# Nanobody substitutions against a Brevibacterium helix-turn-helix protein

The target is a helix-turn-helix domain-containing protein from Brevibacterium.

Target sequence: MTMTAAQFRAAYSYLGFSLTDFAATLGVKTNTARAWDKGRNAAPSGVAEEIEGFLDETDTAVDYLVHHYETHPAEWPMEIPRTPEDLHDSIPDMRLSFLPSLDWWKHVGIRVCRRVPGLTLEWG

Starting nanobody, numbered sequentially along the chain: EVQLQASGGGLVQAGGSLRLSCAASRSLSSFYSIGWYRQAPGKQRELVASIVLGVLILYPDSVKGRFAISRDNAENTVYLQMNSLKPEDTAVYYCNTEEGIDREFWGQGTQVTVSS

A model of the two together, with the target as the first chain:
Amino acid sequence: MTMTAAQFRAAYSYLGFSLTDFAATLGVKTNTARAWDKGRNAAPSGVAEEIEGFLDETDTAVDYLVHHYETHPAEWPMEIPRTPEDLHDSIPDMRLSFLPSLDWWKHVGIRVCRRVPGLTLEWG
Amino acid sequence: EVQLQASGGGLVQAGGSLRLSCAASRSLSSFYSIGWYRQAPGKQRELVASIVLGVLILYPDSVKGRFAISRDNAENTVYLQMNSLKPEDTAVYYCNTEEGIDREFWGQGTQVTVSS
Repeated sequence: MTMTAAQFRAAYSYLGFSLTDFAATLGVKTNTARAWDKGRNAAPSGVAEEIEGFLDETDTAVDYLVHHYETHPAEWPMEIPRTPEDLHDSIPDMRLSFLPSLDWWKHVGIRVCRRVPGLTLEWG
Repeated sequence: EVQLQASGGGLVQAGGSLRLSCAASRSLSSFYSIGWYRQAPGKQRELVASIVLGVLILYPDSVKGRFAISRDNAENTVYLQMNSLKPEDTAVYYCNTEEGIDREFWGQGTQVTVSS
């Protein structure tokens, strides 16, 4: 599969990356990723598949967190990281194949709270 | 199947410290969450500490500031450092992991007894 420049930008923005950090995450030079972002070149199908993988992993993490907070009310509220220092112990080798950012946690946190009635976000 | 083995319990005087260990039979990276729970006689099992996705860490008020959960990925081991122990902390302590929705695993408990 291939993805449009708009899809490429929407994906990394949703995942909480800058273009530079996304390029590093994909293992490509920033100028290569910029060409995809601007629509000068299409991202190769292998890159598009990897990005779809990140999106699928994020969806699965949201589903898990919804289930987790539904079954563990003693752990409410959902406390998310506020600063880069709070991302200490980040886990690129856990159920995610990329290093989640502060913005990733904000996006995920809102999705989880919208699906779990009464759950709120707080800073960790 | 996931095997979890908790150890490190024992008898300690109030004000003392203990470190519990939970060895997993699988890489810790295969779990969404890792936690410690405790159960005193006649009481319900209650959360003591949890790590979710390596970032979301929760302690109930009763142990906050005294207990610390941590892990060693190279040894597939989760720890609970318990400081400033009180007689009220006396319980059987269990470790727990979740690999996904409805894939929860529990270790055998380890007894912690805090004498006054």

All structures and effects on binding described here are computed rather than measured, and may be mistaken.

## 1. E104->R

The CDR3 substitution E104->R ranks lower than the starting sequence, which remains the working design. The glutamate only grazes target H72, whereas the arginine hydrogen-bonds to it, as does the binder's framework Y37. These added bonds do not explain the decline, although reversing the charge beside a histidine may carry a cost.

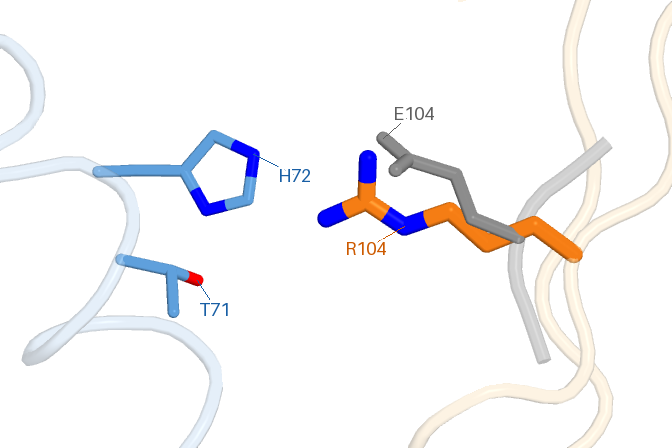
Binder substitution E104->R near target T71 and H72, with the old side chain gray, the new one orange and target residues blue. Dashes in these pictures mark polar contacts in a single prediction; some don't hold up in repeat predictions, and the text doesn't count them.

## 2. S33->A + I101->R

With S33->A + I101->R, the design ranks far lower and is dropped. Before the change, S33 in CDR1 hydrogen-bonds to target Y64, and I101 in CDR3 lies against target D63, Y64 and H67. The pair removes a hydroxyl and puts a charge in place of a compact hydrophobic group. No reliable binding arrangement emerges, and this design cannot separate the two effects.

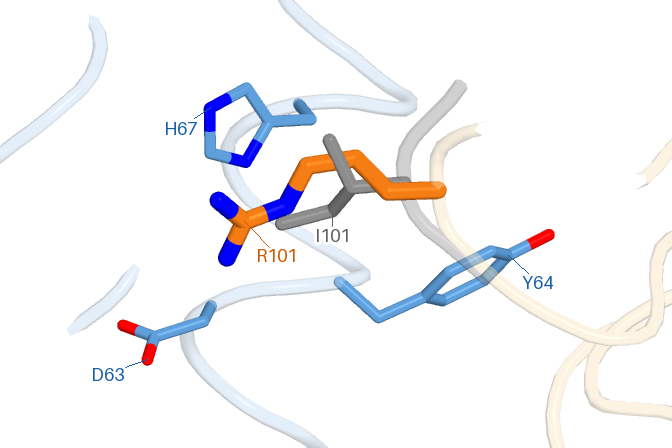
Binder I101->R with target D63, Y64 and H67.

## 3. S50->I

S50->I, in CDR2, ranks about level with the working design and is not adopted. The serine's marginal contact with target E75 gives way to an equally marginal one with target H68. Nearby, binder V52, V55 and L56 lose their packing against target H68, P81 and M78, respectively. The larger side chain seems to shift the loop's fit without a net benefit.

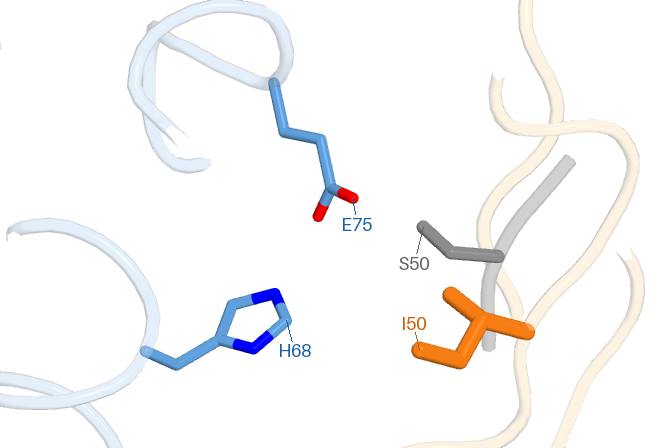
Binder S50->I with target H68 and E75.

## 4. S33->R + E98->L

The combination S33->R + E98->L is predicted to bind far worse and is discarded. E98 in CDR3 hydrogen-bonds to target Y64, H68 and H72, which a leucine side chain cannot do. Arginine also adds bulk and charge where binder S33 meets the same tyrosine. Either change could disturb this polar cluster, but the modelled complex is too uncertain to show how.

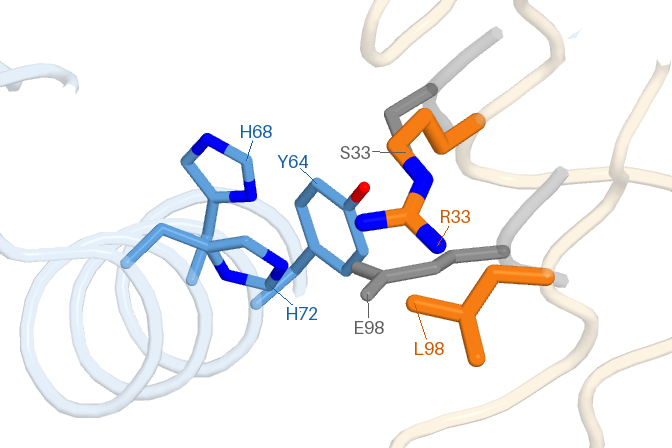
Binder S33->R + E98->L with target Y64, H68 and H72.

## 5. Y32->F + S50->D

Y32->F + S50->D ranks far lower, leaving the working design unchanged. Y32 in CDR1 rests against target Y64 and R95, and phenylalanine keeps its ring while removing the hydroxyl. Aspartate at binder position 50 brings a negative charge close to target E75. Repulsion there is plausible but remains an inference, since the substitutions come together and yield no dependable structure of the complex.

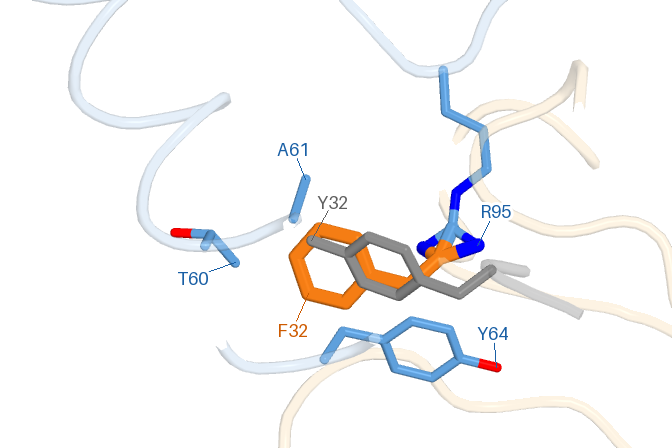
Binder Y32->F with target T60, A61, Y64 and R95.

## 6. L56->K + I101->L

Predicted binding is far worse for L56->K + I101->L, and neither substitution is kept. L56 in CDR2 sits against target M78 and W105, a hydrophobic surface that would offer little compensation for burying a lysine's charge. Leucine at binder position 101 is chemically milder, altering the branching beside target D63, Y64 and H67. The lysine is the likelier cause, though it is not tested alone and the nanobody cannot be placed with confidence.

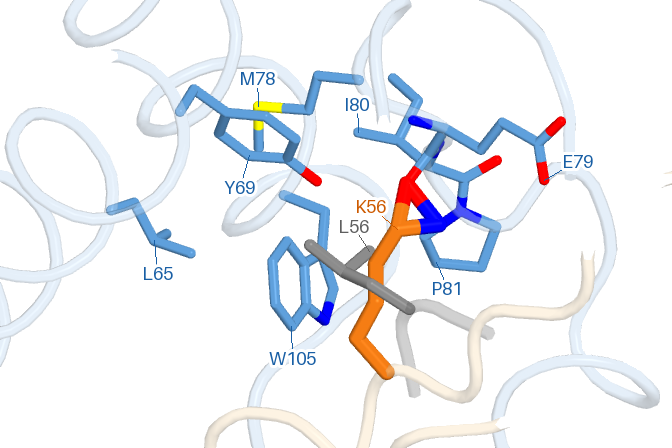
Binder L56->K with target L65, Y69, M78, I80, W105 and neighboring residues.

## 7. Y32->M + D102->E

The design carrying Y32->M + D102->E ranks lower and is set aside. Methionine preserves the tyrosine's packing against target Y64 and R95. In CDR3, D102 makes only a glancing contact with target H67, and the longer glutamate has no persistent partner. These small differences do not establish which substitution is responsible.

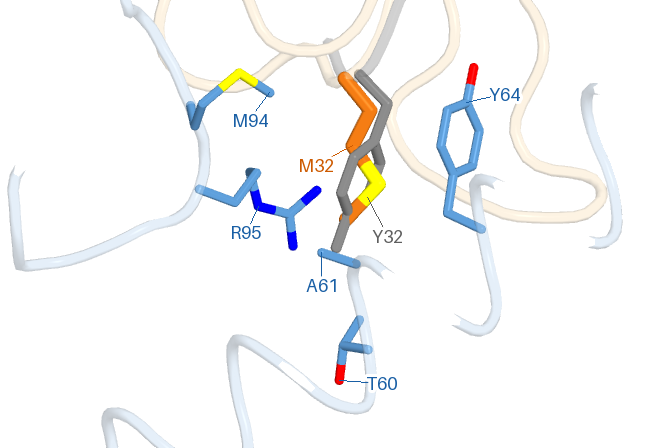
Binder Y32->M with target T60, A61, Y64, M94 and R95.

## 8. L53->M

L53->M ranks higher and becomes the working design. Leucine at this CDR2 position contacts target L65 and W105; methionine retains both and also reaches target A61 and L96. These residues form a nonpolar patch where two helices meet a loop. A longer, unbranched and flexible side chain probably fills it more completely, without bringing in a charge.

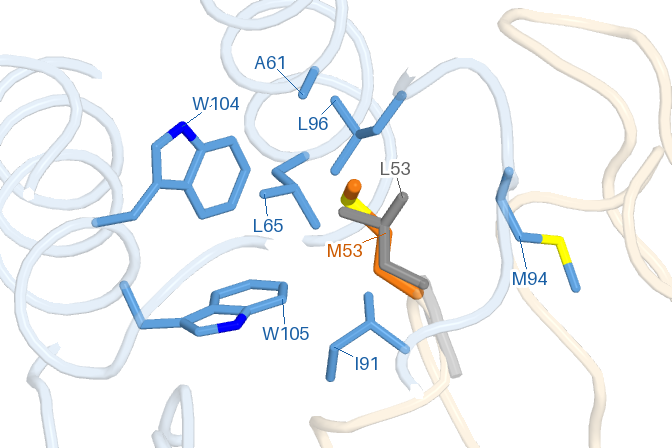
Binder L53->M with target A61, L65, L96, W104, W105 and neighboring residues.

## 9. Y32->S + E104->D

Against the new working design, Y32->S + E104->D is predicted to bind worse and is not retained. Serine still touches target Y64 but no longer packs against target R95. Binder E104 hydrogen-bonds to target H72 in the working design, and the shorter aspartate loses that contact. Binder M53 gains packing with target Y64, while a backbone hydrogen bond between binder E99 and target R95 disappears. Both replacements shorten a side chain, so lost reach at either site could contribute.

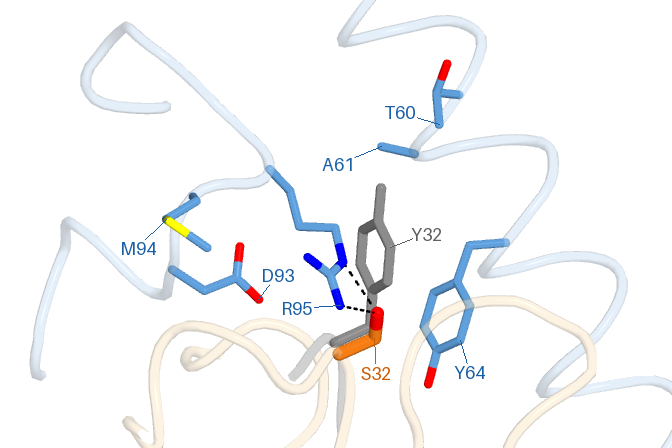
Binder Y32->S with target T60, A61, Y64, D93, M94 and R95.

## 10. E98->K

On its own, E98->K ranks far lower and is rejected. The glutamate packs against target Y64 and hydrogen-bonds to Y64, H68 and H72 along one face of the target. Lysine reverses the charge and cannot accept hydrogen bonds through its side chain, and no credible binding arrangement is found. Together with design 4, this suggests that the carboxylate anchors CDR3 among the tyrosine and histidines.

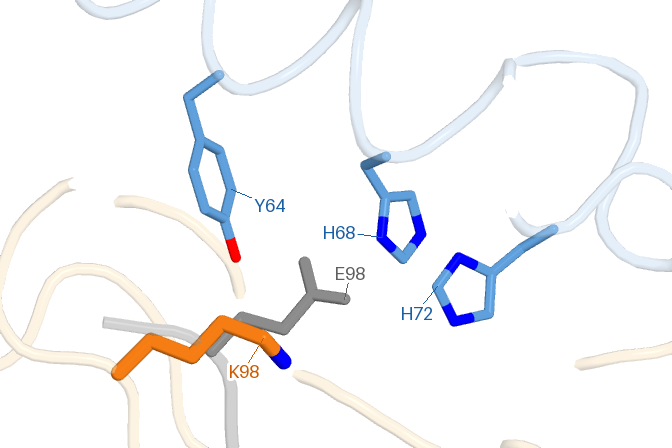
Binder E98->K with target Y64, H68 and H72.

## 11. Y32->L

Y32->L is predicted to bind better and joins M53 in the working design. Leucine contacts target Y64 and R95 just as tyrosine does, and binder M53 now also packs against Y64. The position evidently needs neither a hydroxyl nor an aromatic ring. Nonpolar contact with the target's tyrosine ring and arginine stem may suffice, with the gain perhaps coming from a better fit of the neighboring methionine.

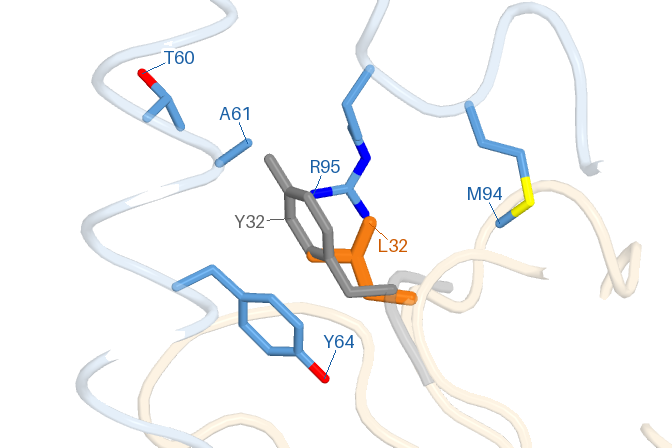
Binder Y32->L with target T60, A61, Y64, M94 and R95.

## 12. S33->K

The substitution S33->K ranks lower, so serine stays. Lysine gives up the hydrogen bond to target Y64, instead lying against target H68 and forming a salt bridge with target E75. Binder E98 loses its packing on Y64 and its hydrogen bond to H68, and framework L47 loses contact with target A74. The long side chain appears to crowd the site around E98, at a cost that the salt bridge does not repay.

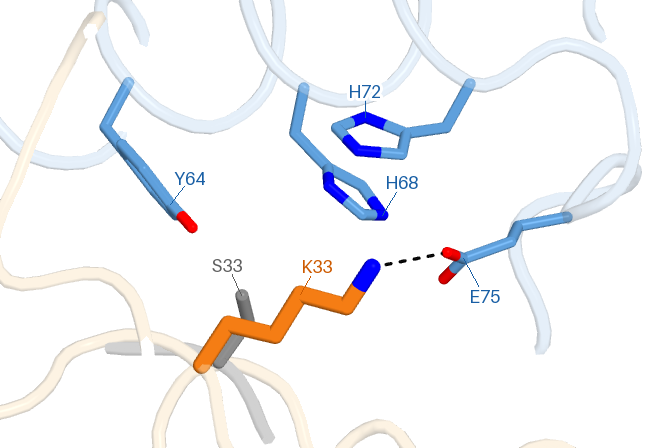
Binder S33->K with target Y64, H68, H72 and E75.

## 13. I101->F

With I101->F, the nanobody is predicted to bind far worse, and isoleucine is retained. Isoleucine lies against D63, Y64 and H67 on the side of a target helix. Phenylalanine is also hydrophobic, but its rigid ring needs more room. Shape may therefore matter as much as hydrophobicity here, although the prediction gives no trustworthy complex in which to look for a clash.

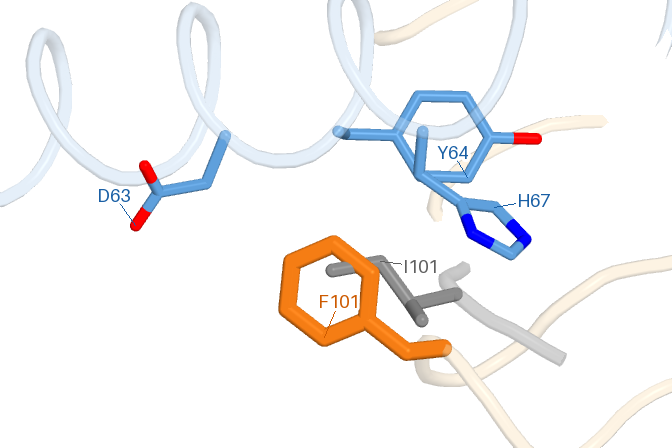
Binder I101->F with target D63, Y64 and H67.

## 14. S30->K + S33->N

S30->K + S33->N ranks far below the working design and is dropped. S30 in CDR1 forms a backbone hydrogen bond with target R95, and lysine would add a positive charge near that arginine. Asparagine can hydrogen-bond, but is larger than the serine it replaces beside target Y64. Repulsion and crowding are both possible; with the nanobody's placement unresolved, neither can be singled out.

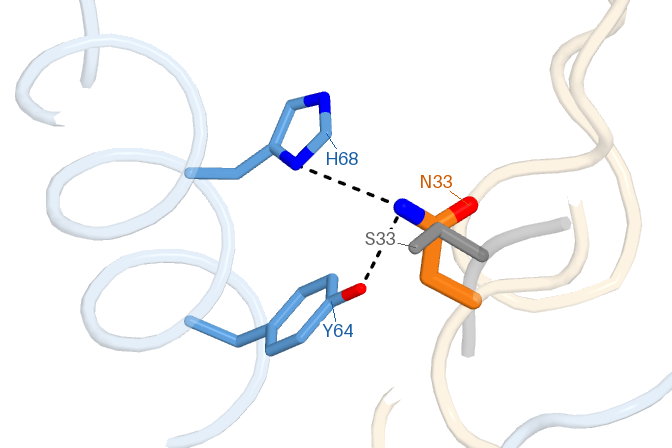
Binder S33->N with target Y64 and H68.

## 15. S29->R + L32->E

The CDR1 pair S29->R + L32->E ranks lower and is not carried forward. S29 only brushes target M94, whereas arginine forms a salt bridge with target D89. Glutamate at binder position 32 keeps the packing on target Y64 and forms a salt bridge with target R95. However, binder S33 loses its hydrogen bond to Y64, binder E98 its packing on Y64, and binder E99 its backbone bond to R95. The new charge pairs seem to come at the expense of the central fit.

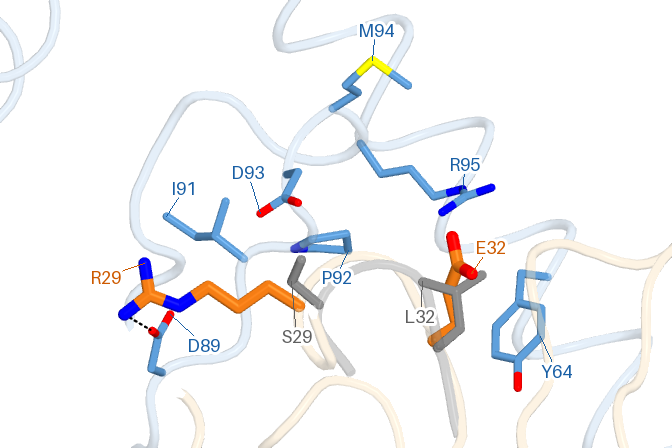
Binder S29->R + L32->E with target Y64, D89, M94, R95 and neighboring residues.

## 16. L32->W + L58->K

L32->W + L58->K ranks higher, and both substitutions enter the working design. Tryptophan keeps the leucine's contacts with target Y64 and R95, and its broad ring extends to target T60 and A61. In CDR2, lysine preserves the packing of L58 against target E75 and E79, adding a salt bridge to E79 and hydrogen bonds to the backbone of target E75 and P77. Its hydrocarbon stem and charged tip appear well suited to this acidic surface.

Elsewhere, binder M53 exchanges contact with target Y64 for L96, and binder D102 loses a hydrogen bond to target H67. Both substitutions offer plausible gains, but their shares cannot be separated.

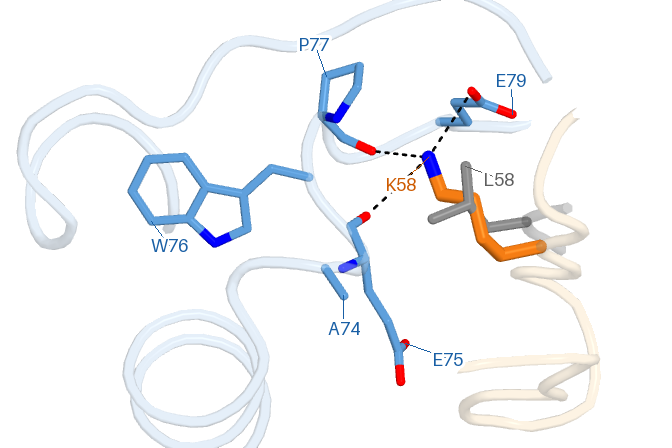
Binder L58->K with target A74, E75, W76, P77 and E79.

## 17. S33->A

Predicted binding is essentially unchanged by S33->A, and the working design keeps serine. Alanine loses the hydrogen bond to target Y64 and makes only faint contact with target Y64 and H68, while binder D102 regains a hydrogen bond to target H67. Small size therefore seems more important than the hydroxyl. This also points toward I101->R as the main liability in design 2, although the surrounding sequence has since changed.

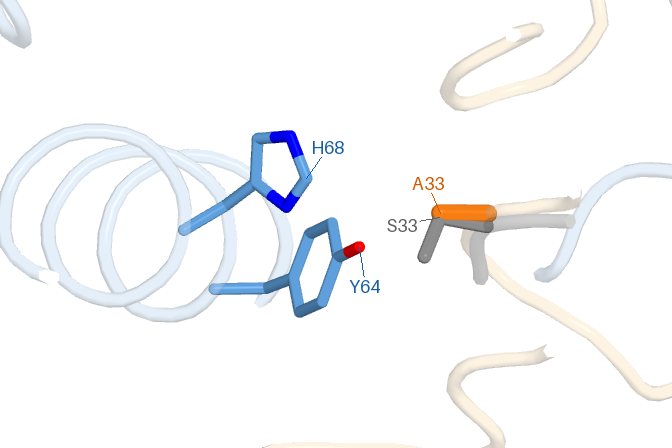
Binder S33->A with target Y64 and H68.

## 18. F31->K + I101->L

F31->K + I101->L is predicted to bind worse and is not adopted. F31 in CDR1 lightly touches target R95, whereas lysine makes no lasting target contact. Leucine at binder position 101 keeps the packing on target Y64 and H67 and adds a backbone hydrogen bond with H67, but loses target D63. Binder M53 regains contact with Y64. Either substitution may account for the decline. The nanobody still finds a defined position with L101, which supports suspicion of L56->K in design 6.

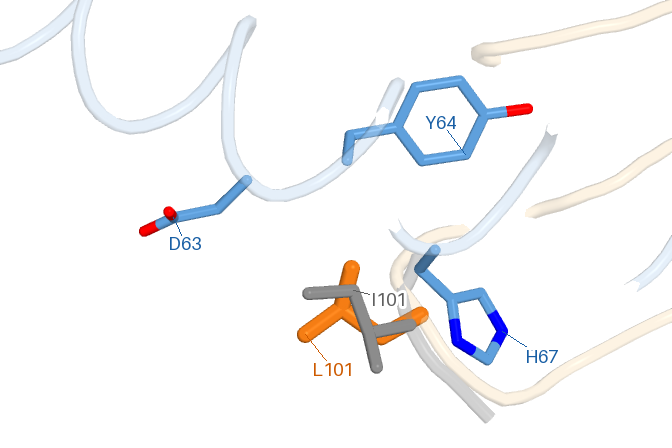
Binder I101->L with target D63, Y64 and H67.

## Final design and the target's preferences

The best design overall is design 16, which differs from the start by Y32->W + L53->M + L58->K. It ranks far higher than the starting nanobody, and its interface is predicted with confidence.

Final sequence: EVQLQASGGGLVQAGGSLRLSCAASRSLSSFWSIGWYRQAPGKQRELVASIVMGVLIKYPDSVKGRFAISRDNAENTVYLQMNSLKPEDTAVYYCNTEEGIDREFWGQGTQVTVSS

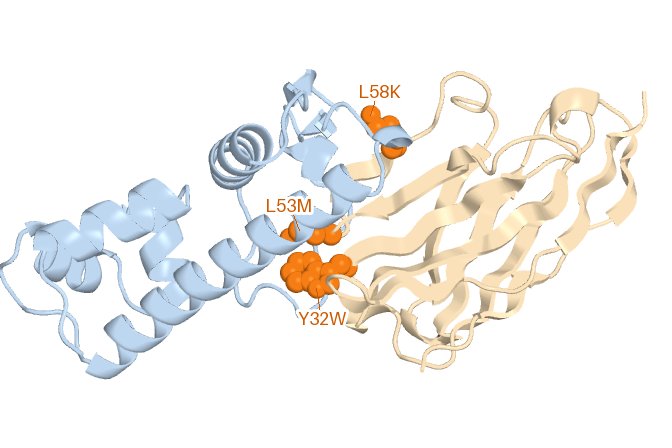
The final complex, with the target pale blue, the binder pale orange and the side chains that differ from the start shown as orange spheres.

The predictions favor a polar anchor beside a well-filled hydrophobic patch. Binder E98 supplies the anchor, hydrogen-bonding to target Y64, H68 and H72, with binder E104 also bonding to H72. Both positions are best left as glutamate. Nearby, binder position 33 favors a small residue, serine or alanine, and position 101 favors isoleucine against target D63, Y64 and H67.

CDR2 covers the hydrophobic patch around target W105 with M53, V55 and L56. Methionine is preferred to leucine at position 53, where it also reaches target A61, L65, L96 and W104. Binder position 32 does well with leucine or, alongside K58, with tryptophan against target Y64 and R95. At the acidic edge, lysine at binder position 58 complements target E75 and E79, while binder Y37 and S50 hydrogen-bond to E75.

The predictions argue against losing the carboxylate at binder position 98, or placing a long side chain at 33, an aromatic ring at 101 or arginine at 104. Paired substitutions also suggest avoiding positive charge at 56 and 101, and negative charge at 50. New salt bridges appear worthwhile only when they leave the contacts around target Y64 intact.